# A helical minibinder against a polyphosphate kinase domain

The starting design was a 66-residue minibinder made of two helices joined by a loop. It lay against a helical surface of its target, the polyphosphate kinase N-terminal domain protein from Acinetobacter sp. 1564232.

Target sequence: MTSWPTLASSNQHNLETYINRELSLLEFHKRVLAQAKDIEHPLLERLNFLIIFSRNLDEFFEIRVASLIQKISLMSQATGPEGLPLVEVLKQISKNAHEAVEEQYKILNYTLLPQLQGYGVHLALLQIG

Starting design: MVEEFLLEEELSFAESNLPLLEIILPFIEPLEEHNPDKEAVKRLKKNVKKRIKRPKKIIKRVKKRR

The predicted pose of the binder on its target:
């Protein structure tokens, strides 16, 4: 054993080295949502990120979560490659998705809508003539 | 039941998404006239209107199953 690879050895069958694919995809969707908070984006693009997140979450449940449900129906104690029971993965998905929707509404109500209302009032006043 | 869990989650998210999309739409309308990128505003408006259809379909589908 004179030429070991670095600390990133791929020989390890360890649950901690596997990340659940559905949870990872959900985190990616949450990163899309977070773009709506980035003031370096134009306001219109920040709104678009909220809409993209809504679409992605609907598709995520319709396709990915439905697939997990089908696997559980066939084998109730099924686990993913990371060793988590799929039922536990579903519980984590539900919790994280609901928290993300709460964040989505906070971004809309407290950040984006106030700025949009300012634009709407300003634009309406300019059109009085 | 696991199948009921999926139905409840789909309905919950559709019922959240629909009001959010409907709230946004009237705020977009004033931007069309004065935004230098009028095509971006048109695309956003079209996307919002298209996105409203999906939650409505989901709500109808889930309620039919019950």
């Amino acid at each position: 054993m004179t030429s070991w690879p670095t600390l990133a050895s791929s020989n390890q069958h360890n649950l901690e080295t596997y990340i659940n694919r559905e949870l990872s995809l959900l985190e990616f969707h949450k990163r899309v949502l977070a773009q709506a908070k980035d003031i370096e984006h134009p306001l219109l693009e920040r709104l678009n990120f909220l809409i993209i997140f809504s679409r992605n979450l609907d598709e995520f449940f319709e396709i990915r979560v439905a697939s997990l449900i089908q696997k559980i129906s066939l084998m109730s104690q099924a686990t993913g490659p990371e060793g988590l029971p799929l039922v536990e993965v579903l519980k984590q998905i539900s919790k994280n998705a609901h928290e993300a929707v709460e964040e989505q509404y906070k971004i809309l109500n407290y950040t984006l809508l106030p700025q949009l209302q300012g634009y709407g009032v300003h634009l309406a006043l300019l059109q009085i003539g | 039941m696991v199948e009921e869990f999926l139905l409840e989650e789909e309905l919950s998210f559709a019922e959240s998404n629909l009001p959010l999309l409907e709230i946004i739409l009237p705020f977009i309308e004033p931007l069309e006239e004065h935004n230098p990128d009028k095509e971006a505003v048109k695309r956003l408006k079209k996307n919002v209107k298209k996105r409203i259809k999906r939650p409505k379909k989901i709500i109808k589908r889930v309620k039919k199953r019950r």

The first helix supplied most of the interface, placing Leu6, Phe13, Leu20 and Phe27 along a largely hydrophobic track that ran from the target's Ile69 past Phe61 and Tyr105 to Leu116. The second helix covered a neighbouring strip, from the target's Leu44 to its acidic Asp58 and Glu62. All structures and binding changes described here came from computational prediction, and none was measured.

## Along the first helix

The first step made two substitutions, Leu20 to Ala and Val41 to Thr. Leu20 had rested against the target's Gln104, Tyr105 and Leu108, and Val41, on the second helix, against the target's Leu44. The pair was predicted to weaken binding and was dropped. The variant could not be placed reliably on the target. Both changes reduced hydrophobic surface, so either might have been responsible.

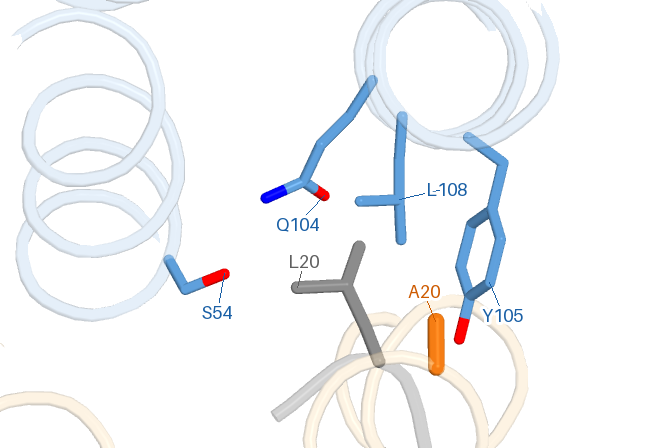
Leu20 to Ala, laid onto the earlier pose, with the old side chain gray, the new one orange, and the target's Ser54, Gln104, Tyr105 and Leu108 blue. The close-ups each come from a single predicted structure, whose polar contacts are dashed; the discussion ignores those that don't recur across predictions.

Next came Glu9 to Asn. The glutamate had touched the target's Phe61 and formed hydrogen bonds with Ser94 and His98. Predicted binding stayed about the same, and Glu9 remained. Asparagine still reached Phe61 and Ser94, while the binder's Ser12 picked up a bond to His98, perhaps compensating for the shorter side chain.

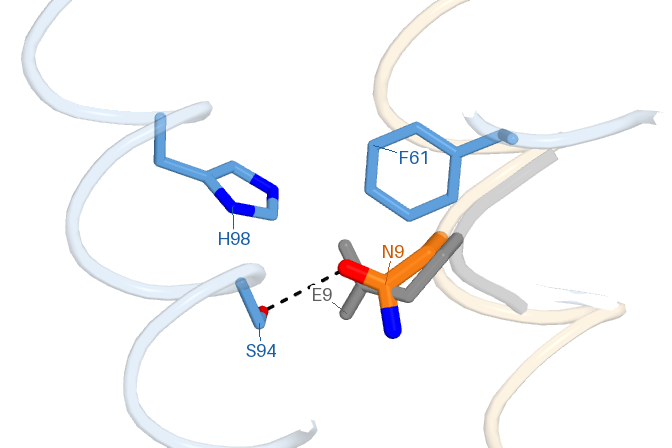
Glu9 to Asn beside the target's Phe61, Ser94 and His98.

One position along, Glu10 to Lys changed a residue that had only grazed the target's Glu62. This was predicted to strengthen binding, and the variant became the best design so far. The lysine formed a salt bridge with Glu62, so the gain probably came from turning a repulsion between two acids into an attraction.

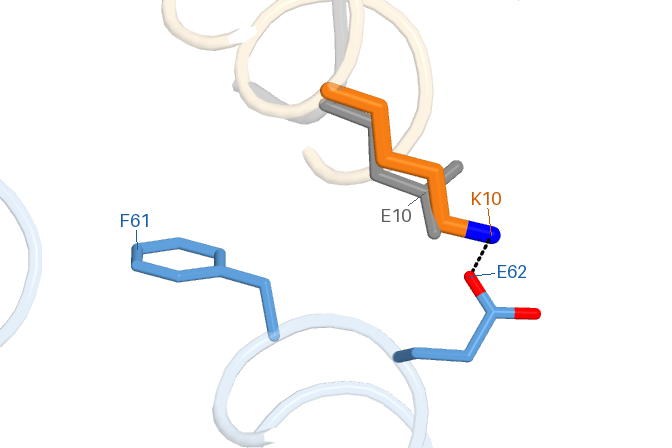
Glu10 to Lys near the target's Phe61 and Glu62.

The following step combined Asn17 to His with Phe27 to Tyr. Asn17 had hydrogen-bonded to the target's Ser54 and Asp58, and Phe27 had lain against Leu113, Leu116 and Gln117. Together they were predicted to strengthen binding, and both were carried forward. His17 bonded to the target's Ser54 and Gln104 and touched Leu57. Tyr27 kept the old ring's neighbours and added a hydrogen bond to Gln117, while the binder's Glu3 lost its bond to the target's Ser73. Rings that can both pack and hydrogen-bond may suit these partly polar patches, but neither substitution was tested alone.

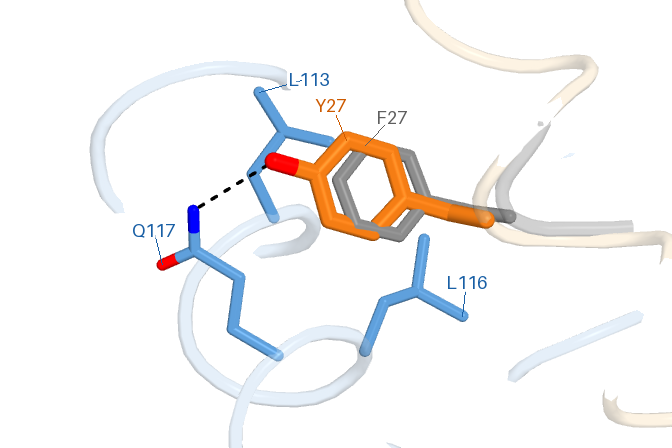
Phe27 to Tyr with the target's Leu113, Leu116 and Gln117.

Leu21 to His then replaced a side chain in light contact with the target's Ile51. Binding was predicted to strengthen, and His21 joined the best design so far. It formed a hydrogen bond with the target's Ser54, suggesting that a polar group made better use of this spot than a loosely packed leucine. Elsewhere, the binder's Glu3 regained Ser73 and Leu20 reached Leu50, although His17 and Ile24 lost the target's Leu57 and Leu47, respectively.

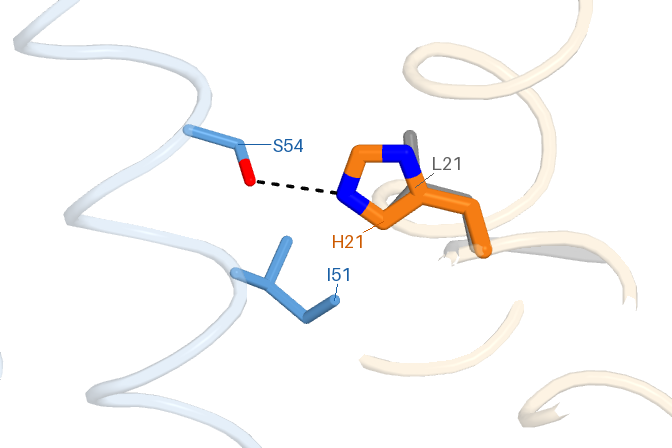
Leu21 to His beside the target's Ile51 and Ser54.

Leu20 to Ala was now tried alone, with the leucine sitting among the target's Leu50, Gln104, Tyr105 and Leu108. It was predicted to weaken binding greatly, so leucine stayed. No dependable pose emerged, but alanine's single methyl group was probably too small to fill that space.

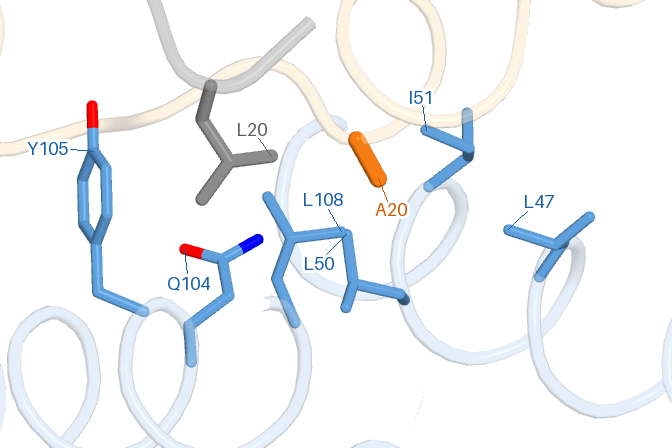
Leu20 to Ala, overlaid on the earlier pose, among target residues including Leu50, Gln104, Tyr105 and Leu108.

## The rim of the interface and the loop

Pro26 to Ala altered a first-helix residue with no lasting contact with the target. Predicted binding was essentially unchanged, and the substitution was not kept. Alanine brushed the target's Leu126, and contacts shifted around it: the binder's Pro30 and Leu31 gained Leu126 and Val121, while His34 and Val41 lost the target's Leu123 and Leu44. Alanine usually suits a helix better than proline, but here gains and losses may have cancelled.

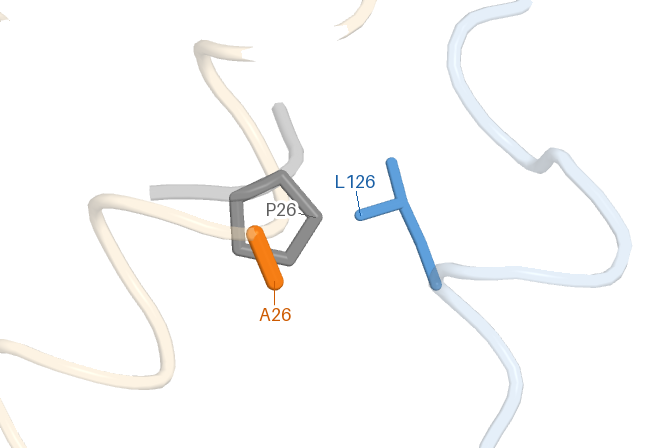
Pro26 to Ala near the target's Leu126.

In the loop, Pro36 to Ile changed another residue without a regular partner on the target. It was predicted to weaken binding and was set aside. Isoleucine found no partner either, and the distant salt bridge from the binder's Lys10 to Glu62 disappeared. Nothing in the local contacts explained why.

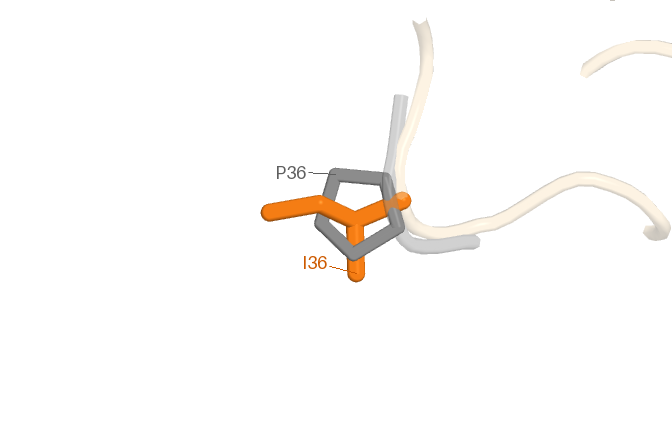
Pro36 to Ile, with no target residue close enough to be drawn.

On the second helix, Arg43 to Tyr replaced a charged residue that had not consistently touched the target. Binding was predicted to weaken sharply, and arginine was retained. The variant had no trustworthy placement, so contacts could not account for the loss. Arginine may have supported the binder's own fold.

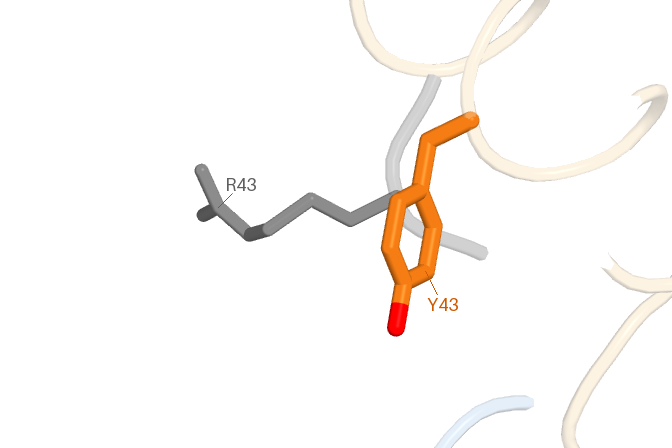
Arg43 to Tyr, laid onto the earlier pose, with no target residue near enough to show.

## Around the target's His98 and Tyr105, and out to Leu123

Glu9 to Asp and Leu20 to Ile were made together. Glu9 had bonded to the target's Ser94 and His98, while Leu20 had touched Leu50, Gln104, Tyr105 and Leu108, with a backbone hydrogen bond to Tyr105. The pair was predicted to weaken binding severely and was discarded. Asp9 lost His98, which the binder's Ser12 took up, and Ile20 lost Leu50 and the backbone bond. The bond from the binder's Tyr27 to Gln117 also went. Since Asp9 made the same contacts as the tolerated Asn9, isoleucine's branching near the backbone was a plausible cause, though this step could not separate the two.

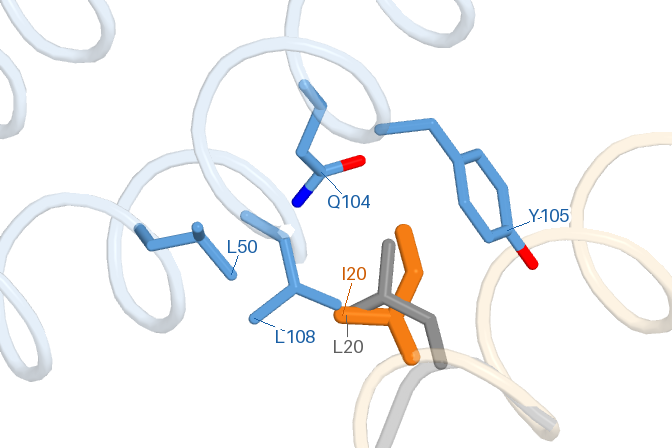
Leu20 to Ile with the target's Leu50, Gln104, Tyr105 and Leu108.

Pro30 to Ala followed, late in the first helix, where proline had skimmed the target's Tyr119 and Leu123. It made little difference to predicted binding, and proline stayed. Alanine made only a glancing contact with the target's Val121, so neither residue seemed to contribute much at this edge.

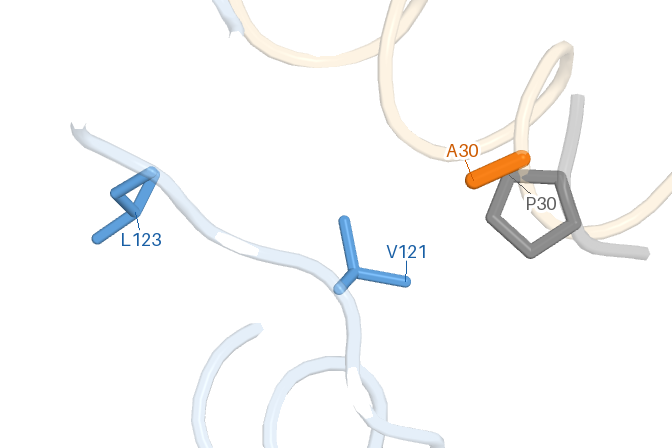
Pro30 to Ala near the target's Val121 and Leu123.

Midway along that helix came Ser16 to Lys. Serine's one contact had been a backbone hydrogen bond with the target's Tyr105. The substitution was predicted to strengthen binding and entered the best design so far. Lysine kept that bond, lay against the target's Val101 and hydrogen-bonded to His98, although the binder's Leu20 lost Leu50. Its length probably helped, providing a hydrocarbon stem for packing and a polar tip that reached beyond serine's range.

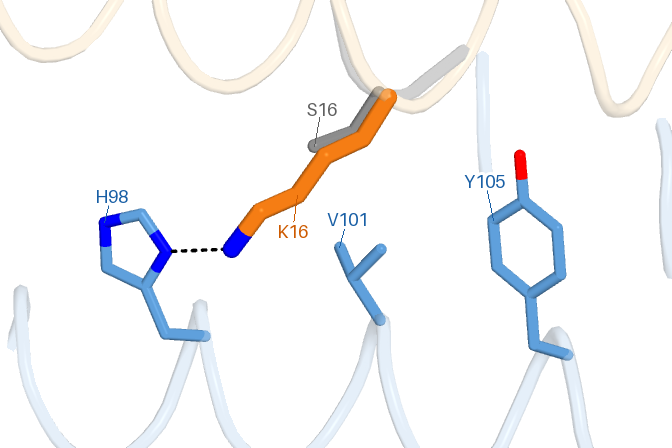
Ser16 to Lys with the target's His98, Val101 and Tyr105.

With Lys16 in place, Leu20 to Ala was tried again, the leucine now touching the target's Gln104, Tyr105 and Leu108. It was predicted to weaken binding by a wide margin and was rejected. This time the contacts could be read, and alanine retained only Tyr105. That supported the inference that the position needed enough bulk to span the patch.

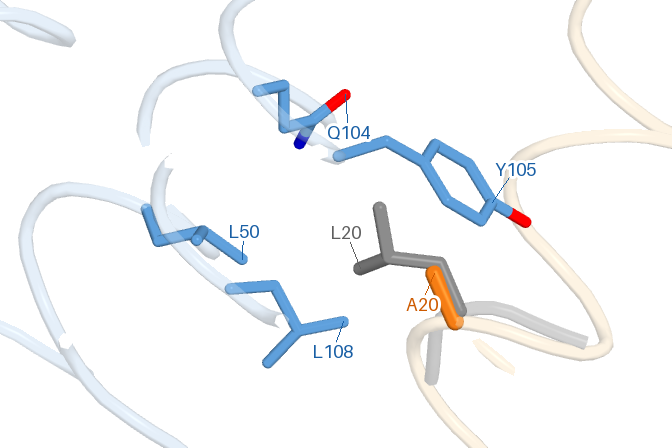
Leu20 to Ala beside the target's Leu50, Gln104, Tyr105 and Leu108.

## The loop and the front of the first helix

Asp37 to Met changed a loop residue that had no persistent contact with the target. It was predicted to weaken binding greatly, and aspartate stayed. The variant's position on the target was too uncertain to interpret. Aspartate often stabilizes turns and the starts of helices, so losing it might have disturbed how the two helices were held.

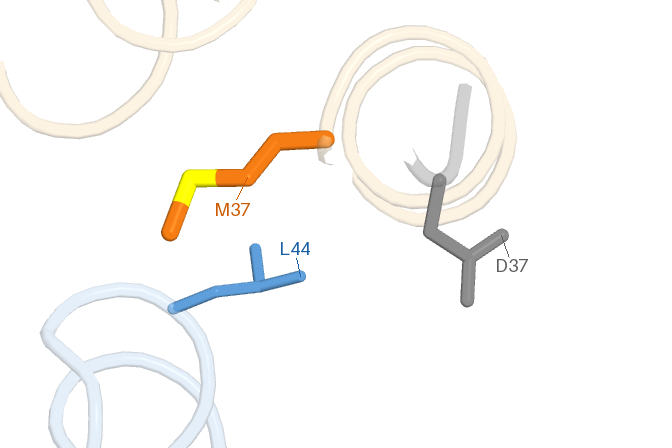
Asp37 to Met, overlaid on the earlier pose, with the target's Leu44.

Near the binder's amino terminus, Leu6 to Asn replaced a residue nestled against the target's Phe61, Val65, Ala66 and Ile69. Binding was predicted to weaken, so leucine was kept. Asparagine touched only Ile69, and its polar amide was probably a poor match for this nonpolar patch.

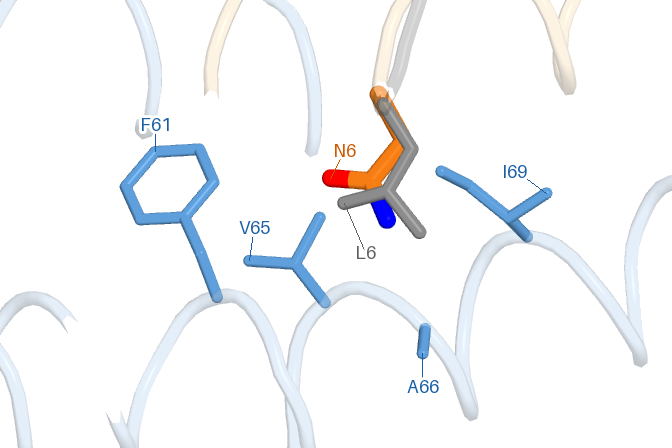
Leu6 to Asn among the target's Phe61, Val65, Ala66 and Ile69.

A turn earlier, Val2 to Pro changed another neighbour of the target's Ile69. Predicted binding held level, and valine remained. Proline made the same contact and was probably tolerated because the start of a helix has little need of the backbone amide hydrogen that it lacks.

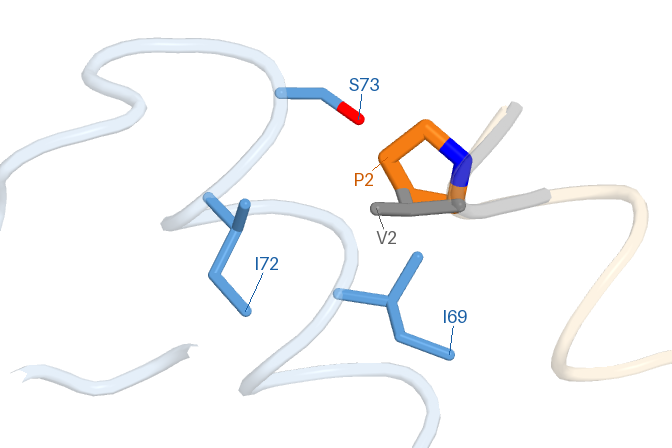
Val2 to Pro near the target's Ile69, Ile72 and Ser73.

Another step paired Phe13 to Ile with Arg65 to Lys. Phe13 had contacted the target's Leu57, Phe61, Ala97, His98 and Val101, whereas Arg65, at the end of the second helix, had no stable partner there. Predicted binding scarcely moved, and neither was adopted. Ile13 kept only Leu57 and Phe61, Lys65 stayed unengaged, and the binder's His17 shifted from Val101 to Leu57. A smaller hydrophobic residue apparently sufficed at position 13, at least in this combination.

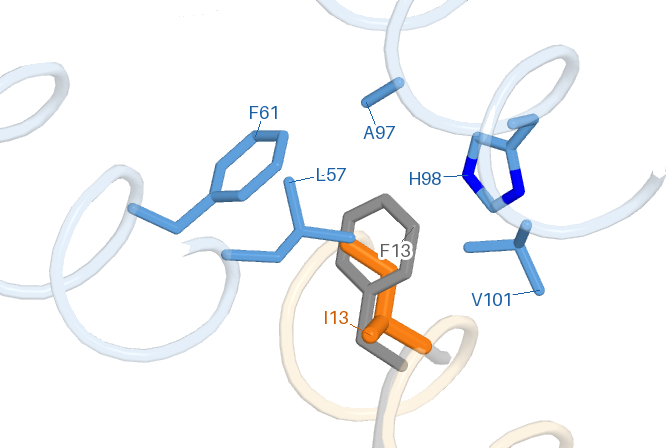
Phe13 to Ile with the target's Leu57, Phe61, Ala97, His98 and Val101.

Val2 to Pro and Pro36 to Ile were then combined, the valine having touched the target's Ile69 and the loop proline nothing consistently. Binding was predicted to stay about the same, and the pair was not kept. Pro2 met Ile69, and Ile36 again found no partner. The earlier penalty for Ile36 was not evident, perhaps because of Pro2 or the Lys16 acquired since, but the contacts did not settle this.

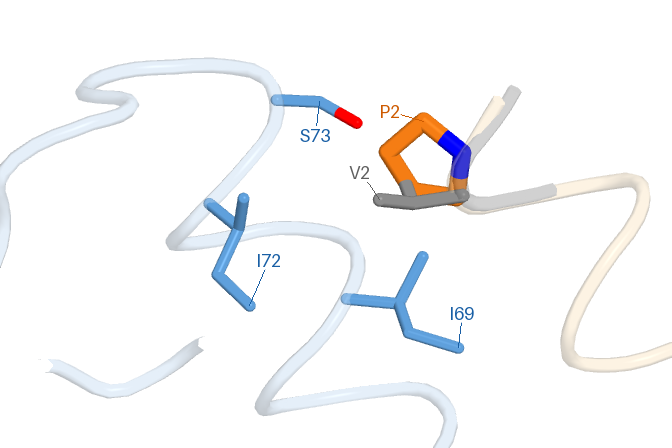
Val2 to Pro beside the target's Ile69, Ile72 and Ser73.

## The whole interface

The best design overall carried Glu10 to Lys, Ser16 to Lys, Asn17 to His, Leu21 to His and Phe27 to Tyr. Its interface was modelled with confidence, and it was predicted to bind far more strongly than the starting design.

Final design: MVEEFLLEEKLSFAEKHLPLHEIILPYIEPLEEHNPDKEAVKRLKKNVKKRIKRPKKIIKRVKKRR

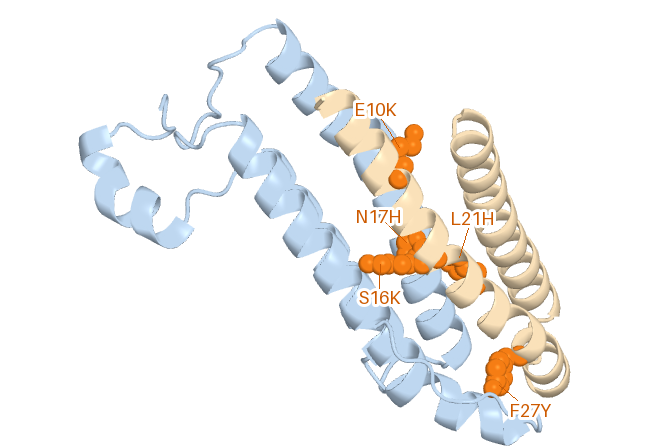
The final complex, with the target pale blue, the binder pale orange and the side chains that differ from the start as orange spheres.

Against this target, the predictions favored a hydrophobic stripe along the first helix. Its clearest requirements were leucine at position 20, against the target's Tyr105 and Leu108, and a nonpolar residue such as leucine at 6, while 13 appeared to accept phenylalanine or isoleucine. On the second helix, the binder's Val41, Leu44 and Val48 added packing, and Arg51 and Arg54 paired with the target's acidic patch, though none was tested alone.

Beside the stripe, the predictions favored polar side chains able to reach a partner: lysine at 10 for the target's Glu62, lysine at 16 for His98 and Val101, and histidine at 21 for Ser54. Histidine at 17 and tyrosine at 27 were favored as a pair. The predictions went against shrinking Leu20, putting asparagine at 6, and combining Asp9 with Ile20. They also went against methionine at 37, tyrosine at 43 and, in one setting, isoleucine at 36, so a residue that made little contact with the target was not necessarily free to change.